# Fitting a minibinder to an ArpU family regulator

The surface this binder covers has two characters: a helical face with exposed phenylalanine and leucine side chains, and a scattering of positive charges that continues into a lysine-rich loop. It belongs to an ArpU family transcriptional regulator from Listeriaceae.

Target sequence: MNKCKEAERLLFKYNTLLLSLPKRSMPRRTEDNQLKLTKRIAESTMYTEIRQITDAINKLNGDQREVLLAKYVSQKKRTNIEVYMSIGWSESHYYRLKKAALEGFLTAYYAEQTQAKPVMTH

The binder, 69 residues long, lays two helices across this surface.

Starting design: SDSEEEIERLEQSFLAQADQIADEFAAAYASLDAPDEESEEEFEEVEDRFYDRALDLADKFHDDLEAVQ

Every structure and binding outcome here comes from computational prediction rather than measurement. Each candidate is built on the running best, initially the starting design, and residues are the binder's unless marked as the target's.

## 1. Ala22→Tyr, Glu44→Pro, Glu47→Val

Q: Ala22 rests against target Lys13. Both glutamates form salt bridges with target Lys77, and Glu47 also pairs with target Lys71. Does this candidate gain or lose affinity?

A: It is predicted to lose heavily. No reliable pose emerges, so contacts cannot explain why, although proline may disrupt the second helix and valine cannot form salt bridges.

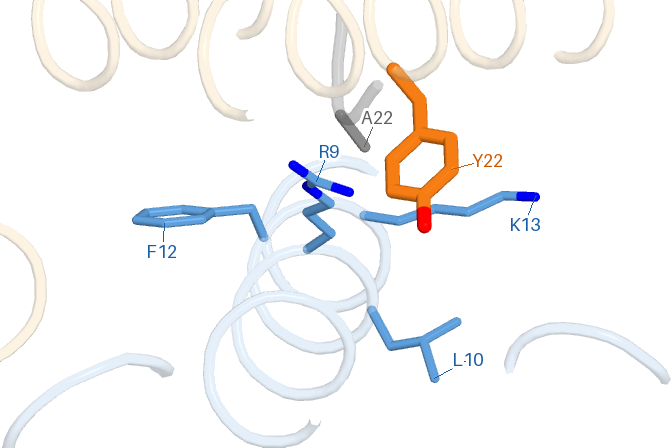
Ala22→Tyr near target Arg9, Phe12 and Lys13, with the old side chain gray, the new one orange and target residues blue. Throughout, dashed lines are the polar contacts of just the one model drawn; the discussion ignores those that don't recur across predictions.

## 2. Glu11→Leu, Glu37→Arg, Glu47→Gln

Q: Glu11 hydrogen-bonds to target Thr45, Glu37 touches target Glu91, and Glu47 bridges target Lys71 and Lys77. Does this candidate outperform the running best?

A: No, its predicted binding is far worse. Arg37 pairs with target Glu91, but Leu11 gives up its hydrogen bond and Gln47 makes just a hydrogen bond to target Lys71. Neutralizing an acid between two lysines is plausibly costly.

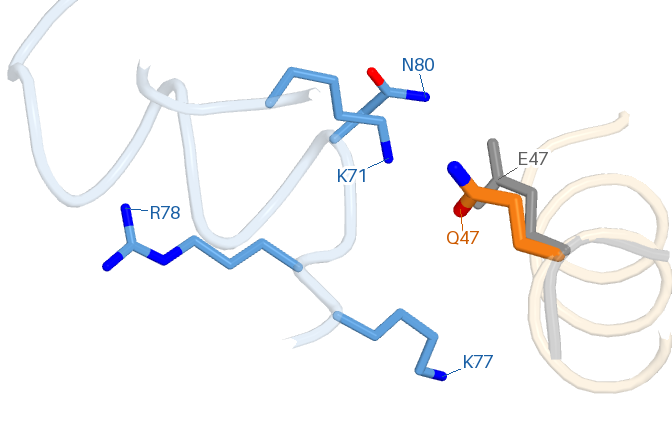
Glu47→Gln beside target Lys71 and Lys77.

## 3. Leu15→Trp, Ala18→Leu, Phe50→Met

Q: Leu15 touches target Met46, Ala18 grazes target Thr16 and Leu17, and Phe50 lies against target Phe12. True or false: these swaps would impair recognition?

A: True, and severely, in the prediction. Trp15 reaches target Lys13, Leu17 and Glu49, Leu18 meets target Lys13 and Thr16, and Met50 stays on target Phe12. Asp19 and Ala26 lose packing contacts, suggesting that the added bulk shifts the first helix.

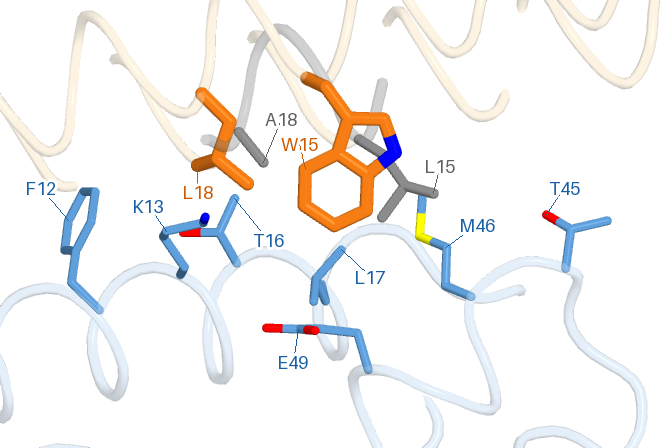
Leu15→Trp and Ala18→Leu among target Lys13, Thr16, Leu17 and Met46.

## 4. Glu11→Leu, Phe14→Leu, Ala54→Glu

Q: Glu11 bonds to target Thr45, Phe14 covers target Thr16, Leu17, Ser20 and Met46, and Ala54 touches target Phe12 and Thr16. Does this candidate bind more or less avidly?

A: Less avidly, as modelled. Glu54 adds hydrogen bonds to target Asn15 and Thr16, but Leu11 moves to target Met46 and Leu14 keeps only target Ser20. The lost aromatic coverage may outweigh the new bonds.

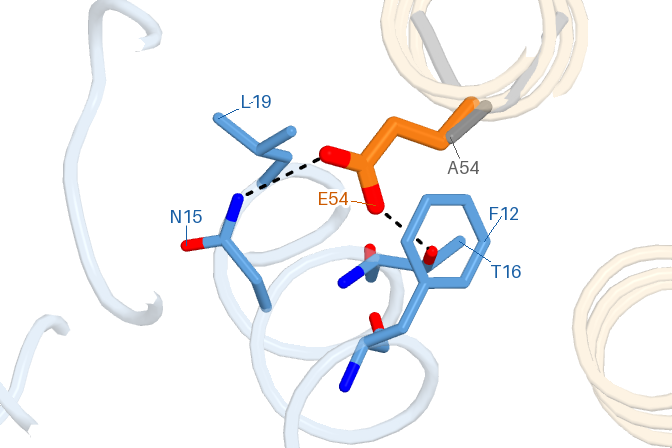
Ala54→Glu facing target Phe12, Asn15, Thr16 and Leu19.

## 5. Glu44→Asp

Q: Glu44 pairs with target Lys77 and leans on target Thr79. Does shortening it raise or lower affinity?

A: Neither; predicted affinity is about the same, and Glu44 stays. Asp44 still touches target Thr79 but drops the salt bridge, which suggests that this pairing contributes little.

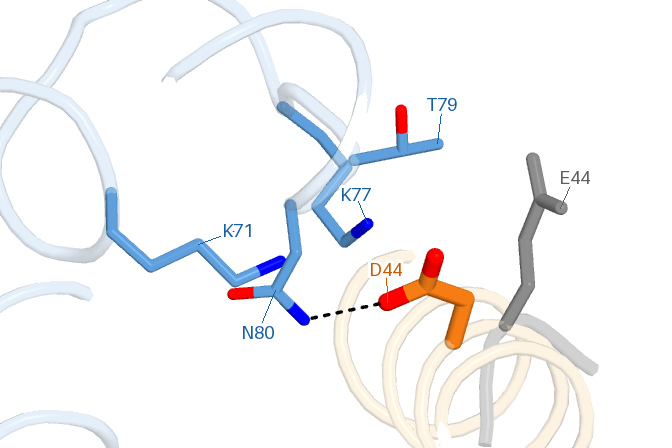
Glu44→Asp near target Lys77 and Thr79.

## 6. Glu37→Gln

Q: Glu37 sits against another acid, target Glu91. Does the glutamine version beat the running best?

A: No, they are predicted to perform alike, and the swap is dropped. Gln37 only brushes target Glu91, so any repulsion it relieves is probably minor.

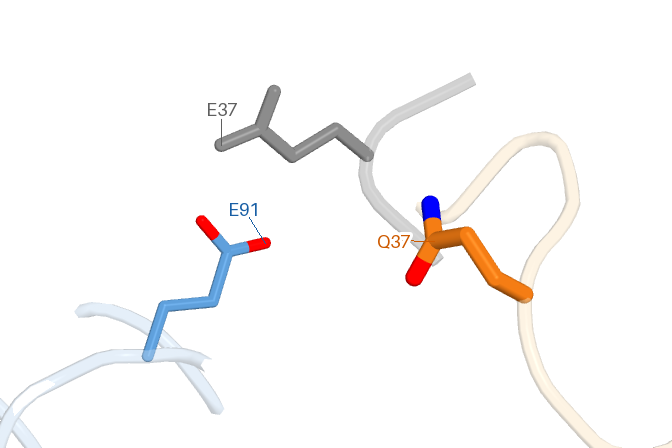
Glu37→Gln near target Glu91, with the old binder laid onto the new pose.

## 7. Ala58→Val

Q: Ala58 touches target Leu19 and Ser20. Is it true that valine would impair recognition?

A: No, predicted recognition improves, and this becomes the running best. Val58 meets the same two residues, and its extra methyl groups likely fill the space more snugly.

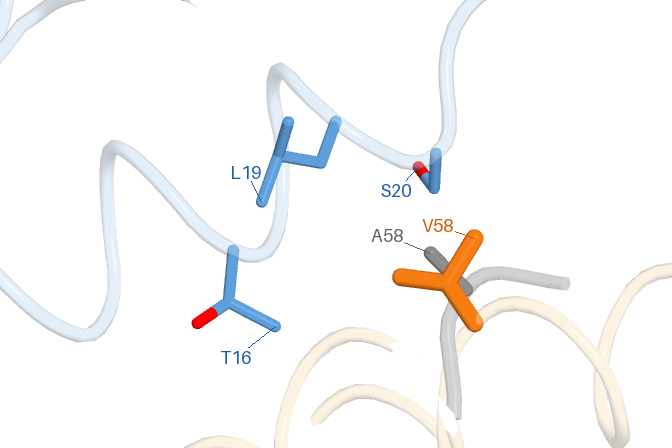
Ala58→Val beside target Thr16, Leu19 and Ser20.

## 8. Leu15→Pro, Glu44→Gln, Glu47→Ala

Q: Leu15 now touches target Leu17 and Met46, Glu44 rests on target Thr79, and Glu47 bridges target Lys71 and Lys77. Is affinity gained or lost?

A: Lost, according to the prediction. Gln44 hydrogen-bonds to target Lys71, but Pro15 scarcely reaches the target and Ala47 holds no lasting contact. A strained helix, the missing salt bridges or both could be responsible.

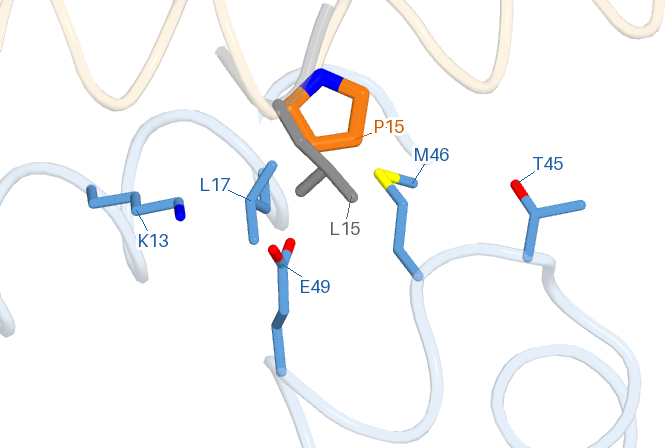
Leu15→Pro opposite target Lys13, Leu17 and Met46.

## 9. Leu15→Ile

Q: Leu15 lies against target Leu17 and Met46. Does its isomer outperform it?

A: No, computed binding is similar, and leucine stays. Ile15 keeps only target Met46, while Ala18 settles onto target Thr16, perhaps compensating.

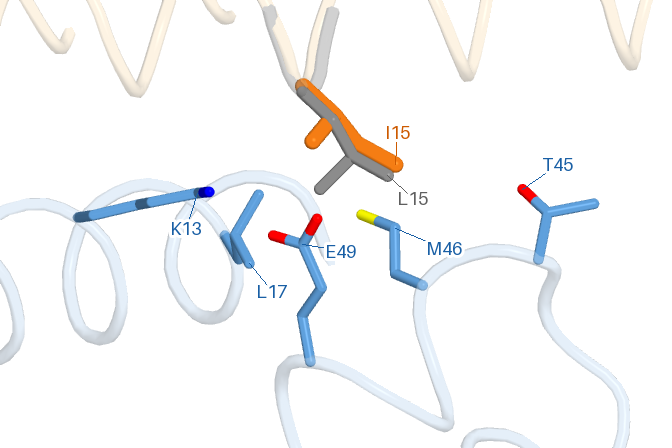
Leu15→Ile near target Leu17 and Met46.

## 10. Ala30→Lys

Q: Ala30 touches target Lys5. Does a lysine here make binding more or less avid?

A: About equally avid in the model, so the swap is set aside. Lys30 finds no stable partner, while Ser31 gains a hydrogen bond to target Glu8. The original contact looks dispensable.

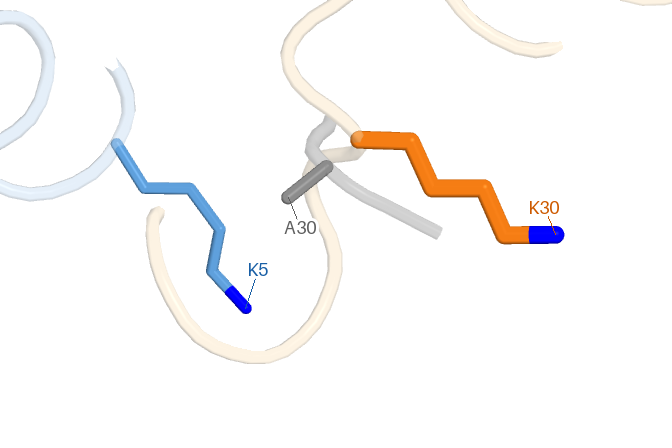
Ala30→Lys near target Lys5.

## 11. Ala22→Arg, Phe25→Met, Tyr51→Trp

Q: Ala22 touches target Arg9 and Lys13, and Phe25 meets target Phe12. Tyr51 rests on target Lys77 and hydrogen-bonds to the backbone of target Gln75. True or false: recognition would suffer?

A: True, with a large predicted loss. Met25 and Trp51 both contact target Phe12, but Arg22 brings positive charge close to target Lys13, and Asp23 loses its salt bridge to target Arg9. Crowding and repulsion are likely contributors.

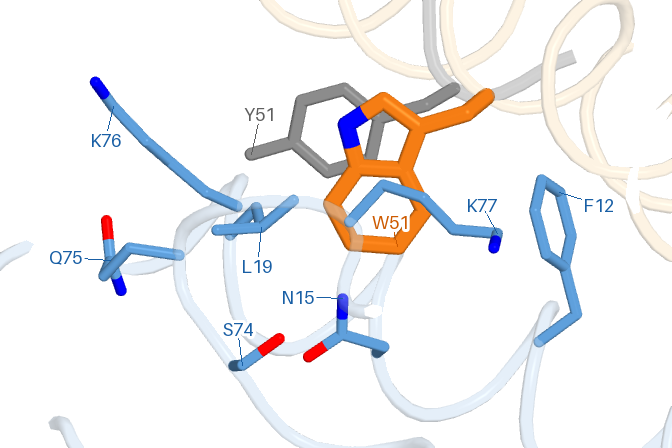
Tyr51→Trp among target Phe12, Gln75, Lys76 and Lys77.

## 12. Phe14→Tyr, Asp48→Gln, Leu55→Ile

Q: Phe14 spans target Thr16, Leu17, Ser20 and Met46, Asp48 pairs with target Lys77, and Leu55 grazes target Leu19. Does affinity rise or fall?

A: Predicted affinity falls. Tyr14 hydrogen-bonds to target Thr16 and Ser20, Gln48 touches target Lys77 without a salt bridge, and Ile55 remains peripheral. The cost may come from burying a hydroxyl or removing a charge.

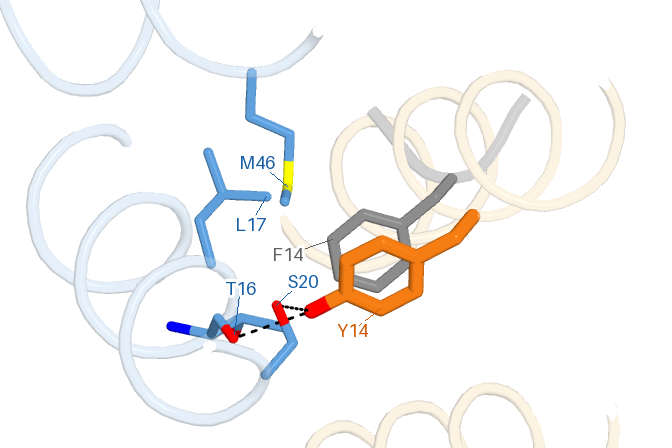
Phe14→Tyr against target Thr16, Leu17, Ser20 and Met46.

## 13. Glu8→Asn, Ala18→Phe, Tyr51→Ala

Q: The binder's Glu8 has no regular partner, Ala18 skims target Lys13, Thr16 and Leu17, and Tyr51 engages target Gln75 and Lys77. Does this candidate outperform the running best?

A: No, it is predicted to do far worse. With no trustworthy pose, explanations are guesses: phenylalanine may not fit at position 18, and alanine removes the ring facing the target's loop.

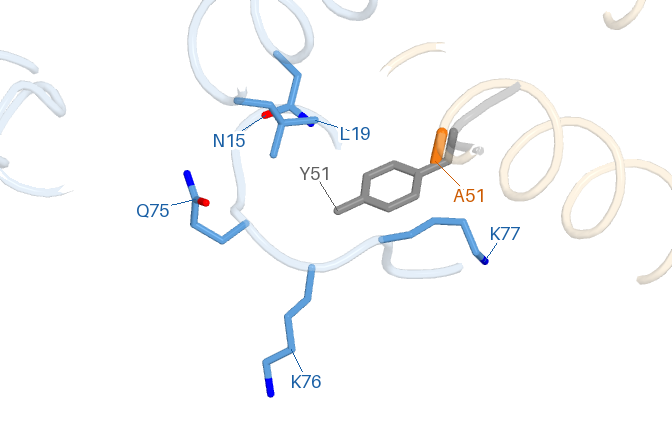
Tyr51→Ala near target Gln75 and Lys77, with the candidate laid onto the earlier design's pose.

## 14. Tyr51→Phe

Q: Tyr51 bonds to the backbone of target Gln75 and lies on target Lys77. Does phenylalanine bind more or less avidly?

A: About equally, by prediction, and tyrosine stays. Phe51 contacts target Leu19, Lys76 and Lys77, suggesting that ring packing can stand in for the hydrogen bond.

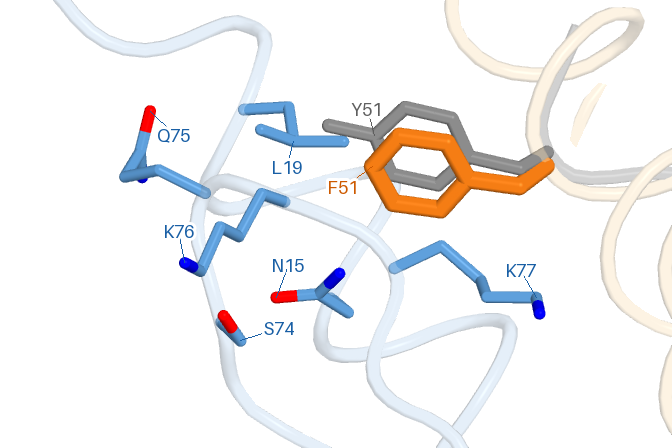
Tyr51→Phe beside target Leu19, Gln75, Lys76 and Lys77.

## 15. Leu55→Lys

Q: Leu55 only brushes target Leu19. Is it true that lysine would impair recognition?

A: No, modelled recognition holds steady, and the running best is unchanged. Lys55 makes the same glancing contact, so this position probably matters little.

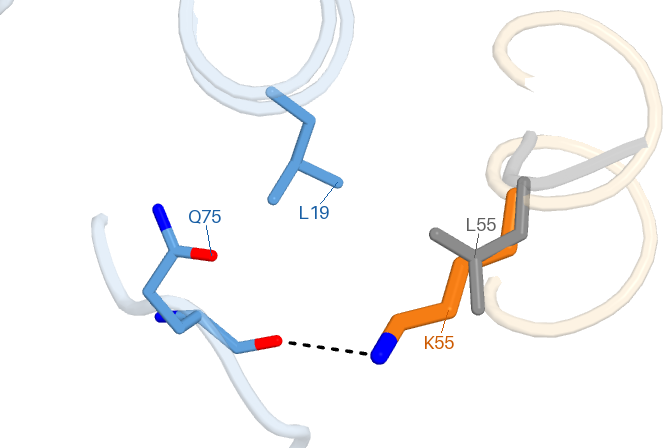
Leu55→Lys near target Leu19 and Gln75.

## 16. Leu15→Thr, Tyr29→Lys, Tyr51→Trp

Q: Leu15 touches target Leu17 and Met46, Tyr29 leans on target Glu8, and Tyr51 engages target Gln75 and Lys77. Does this candidate gain or lose affinity?

A: It gains predicted affinity and becomes the running best. Thr15 makes only faint contact, Lys29 forms a salt bridge with target Glu8, and Trp51 spreads over target Leu19, Gln75, Lys76 and Lys77. Glu44 also regains its bridge to target Lys77. The charge pairs and broader ring may help, but no swap is isolated, and Trp51 also appears in candidate 11's large loss.

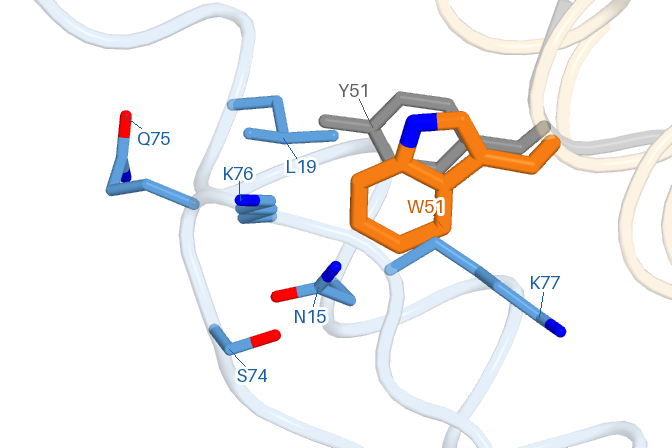
Tyr51→Trp against target Leu19, Gln75, Lys76 and Lys77.

## What this target wants

The overall best is candidate 16, which carries Ala58→Val along with Leu15→Thr, Tyr29→Lys and Tyr51→Trp. It is predicted to bind better than the starting design.

Final design: SDSEEEIERLEQSFTAQADQIADEFAAAKASLDAPDEESEEEFEEVEDRFWDRALDLVDKFHDDLEAVQ

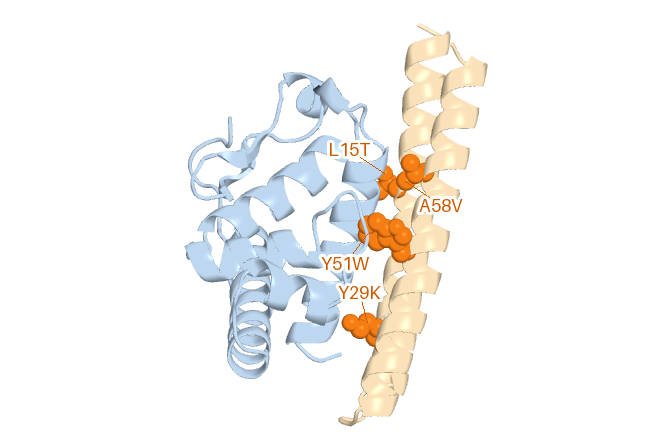
The final complex, with the target pale blue, the binder pale orange and side chains that differ from the start as orange spheres.

The predictions favor a closely fitted nonpolar center: Phe14 over target Leu17 and Met46, Ile21, Phe25 and Phe50 around target Phe12, and an aromatic ring at position 51 against the target's loop. They also favor valine at 58, the only swap that helps on its own.

Around that center, they favor complementary charges. Asp19 and Asp23 answer the positive patch at target Arg9 and Lys13, while Glu47 and Asp48 answer the one at target Lys71 and Lys77. Lys29 pairs with target Glu8. Positions 15, 30, 37, 44 and 55 tolerate the single swaps tried.

The warnings are less certain because each comes from combined swaps. Still, the predictions favor keeping Phe14 and the charge of Glu47, and avoiding bulky side chains at positions 18 and 22 and proline within either helix.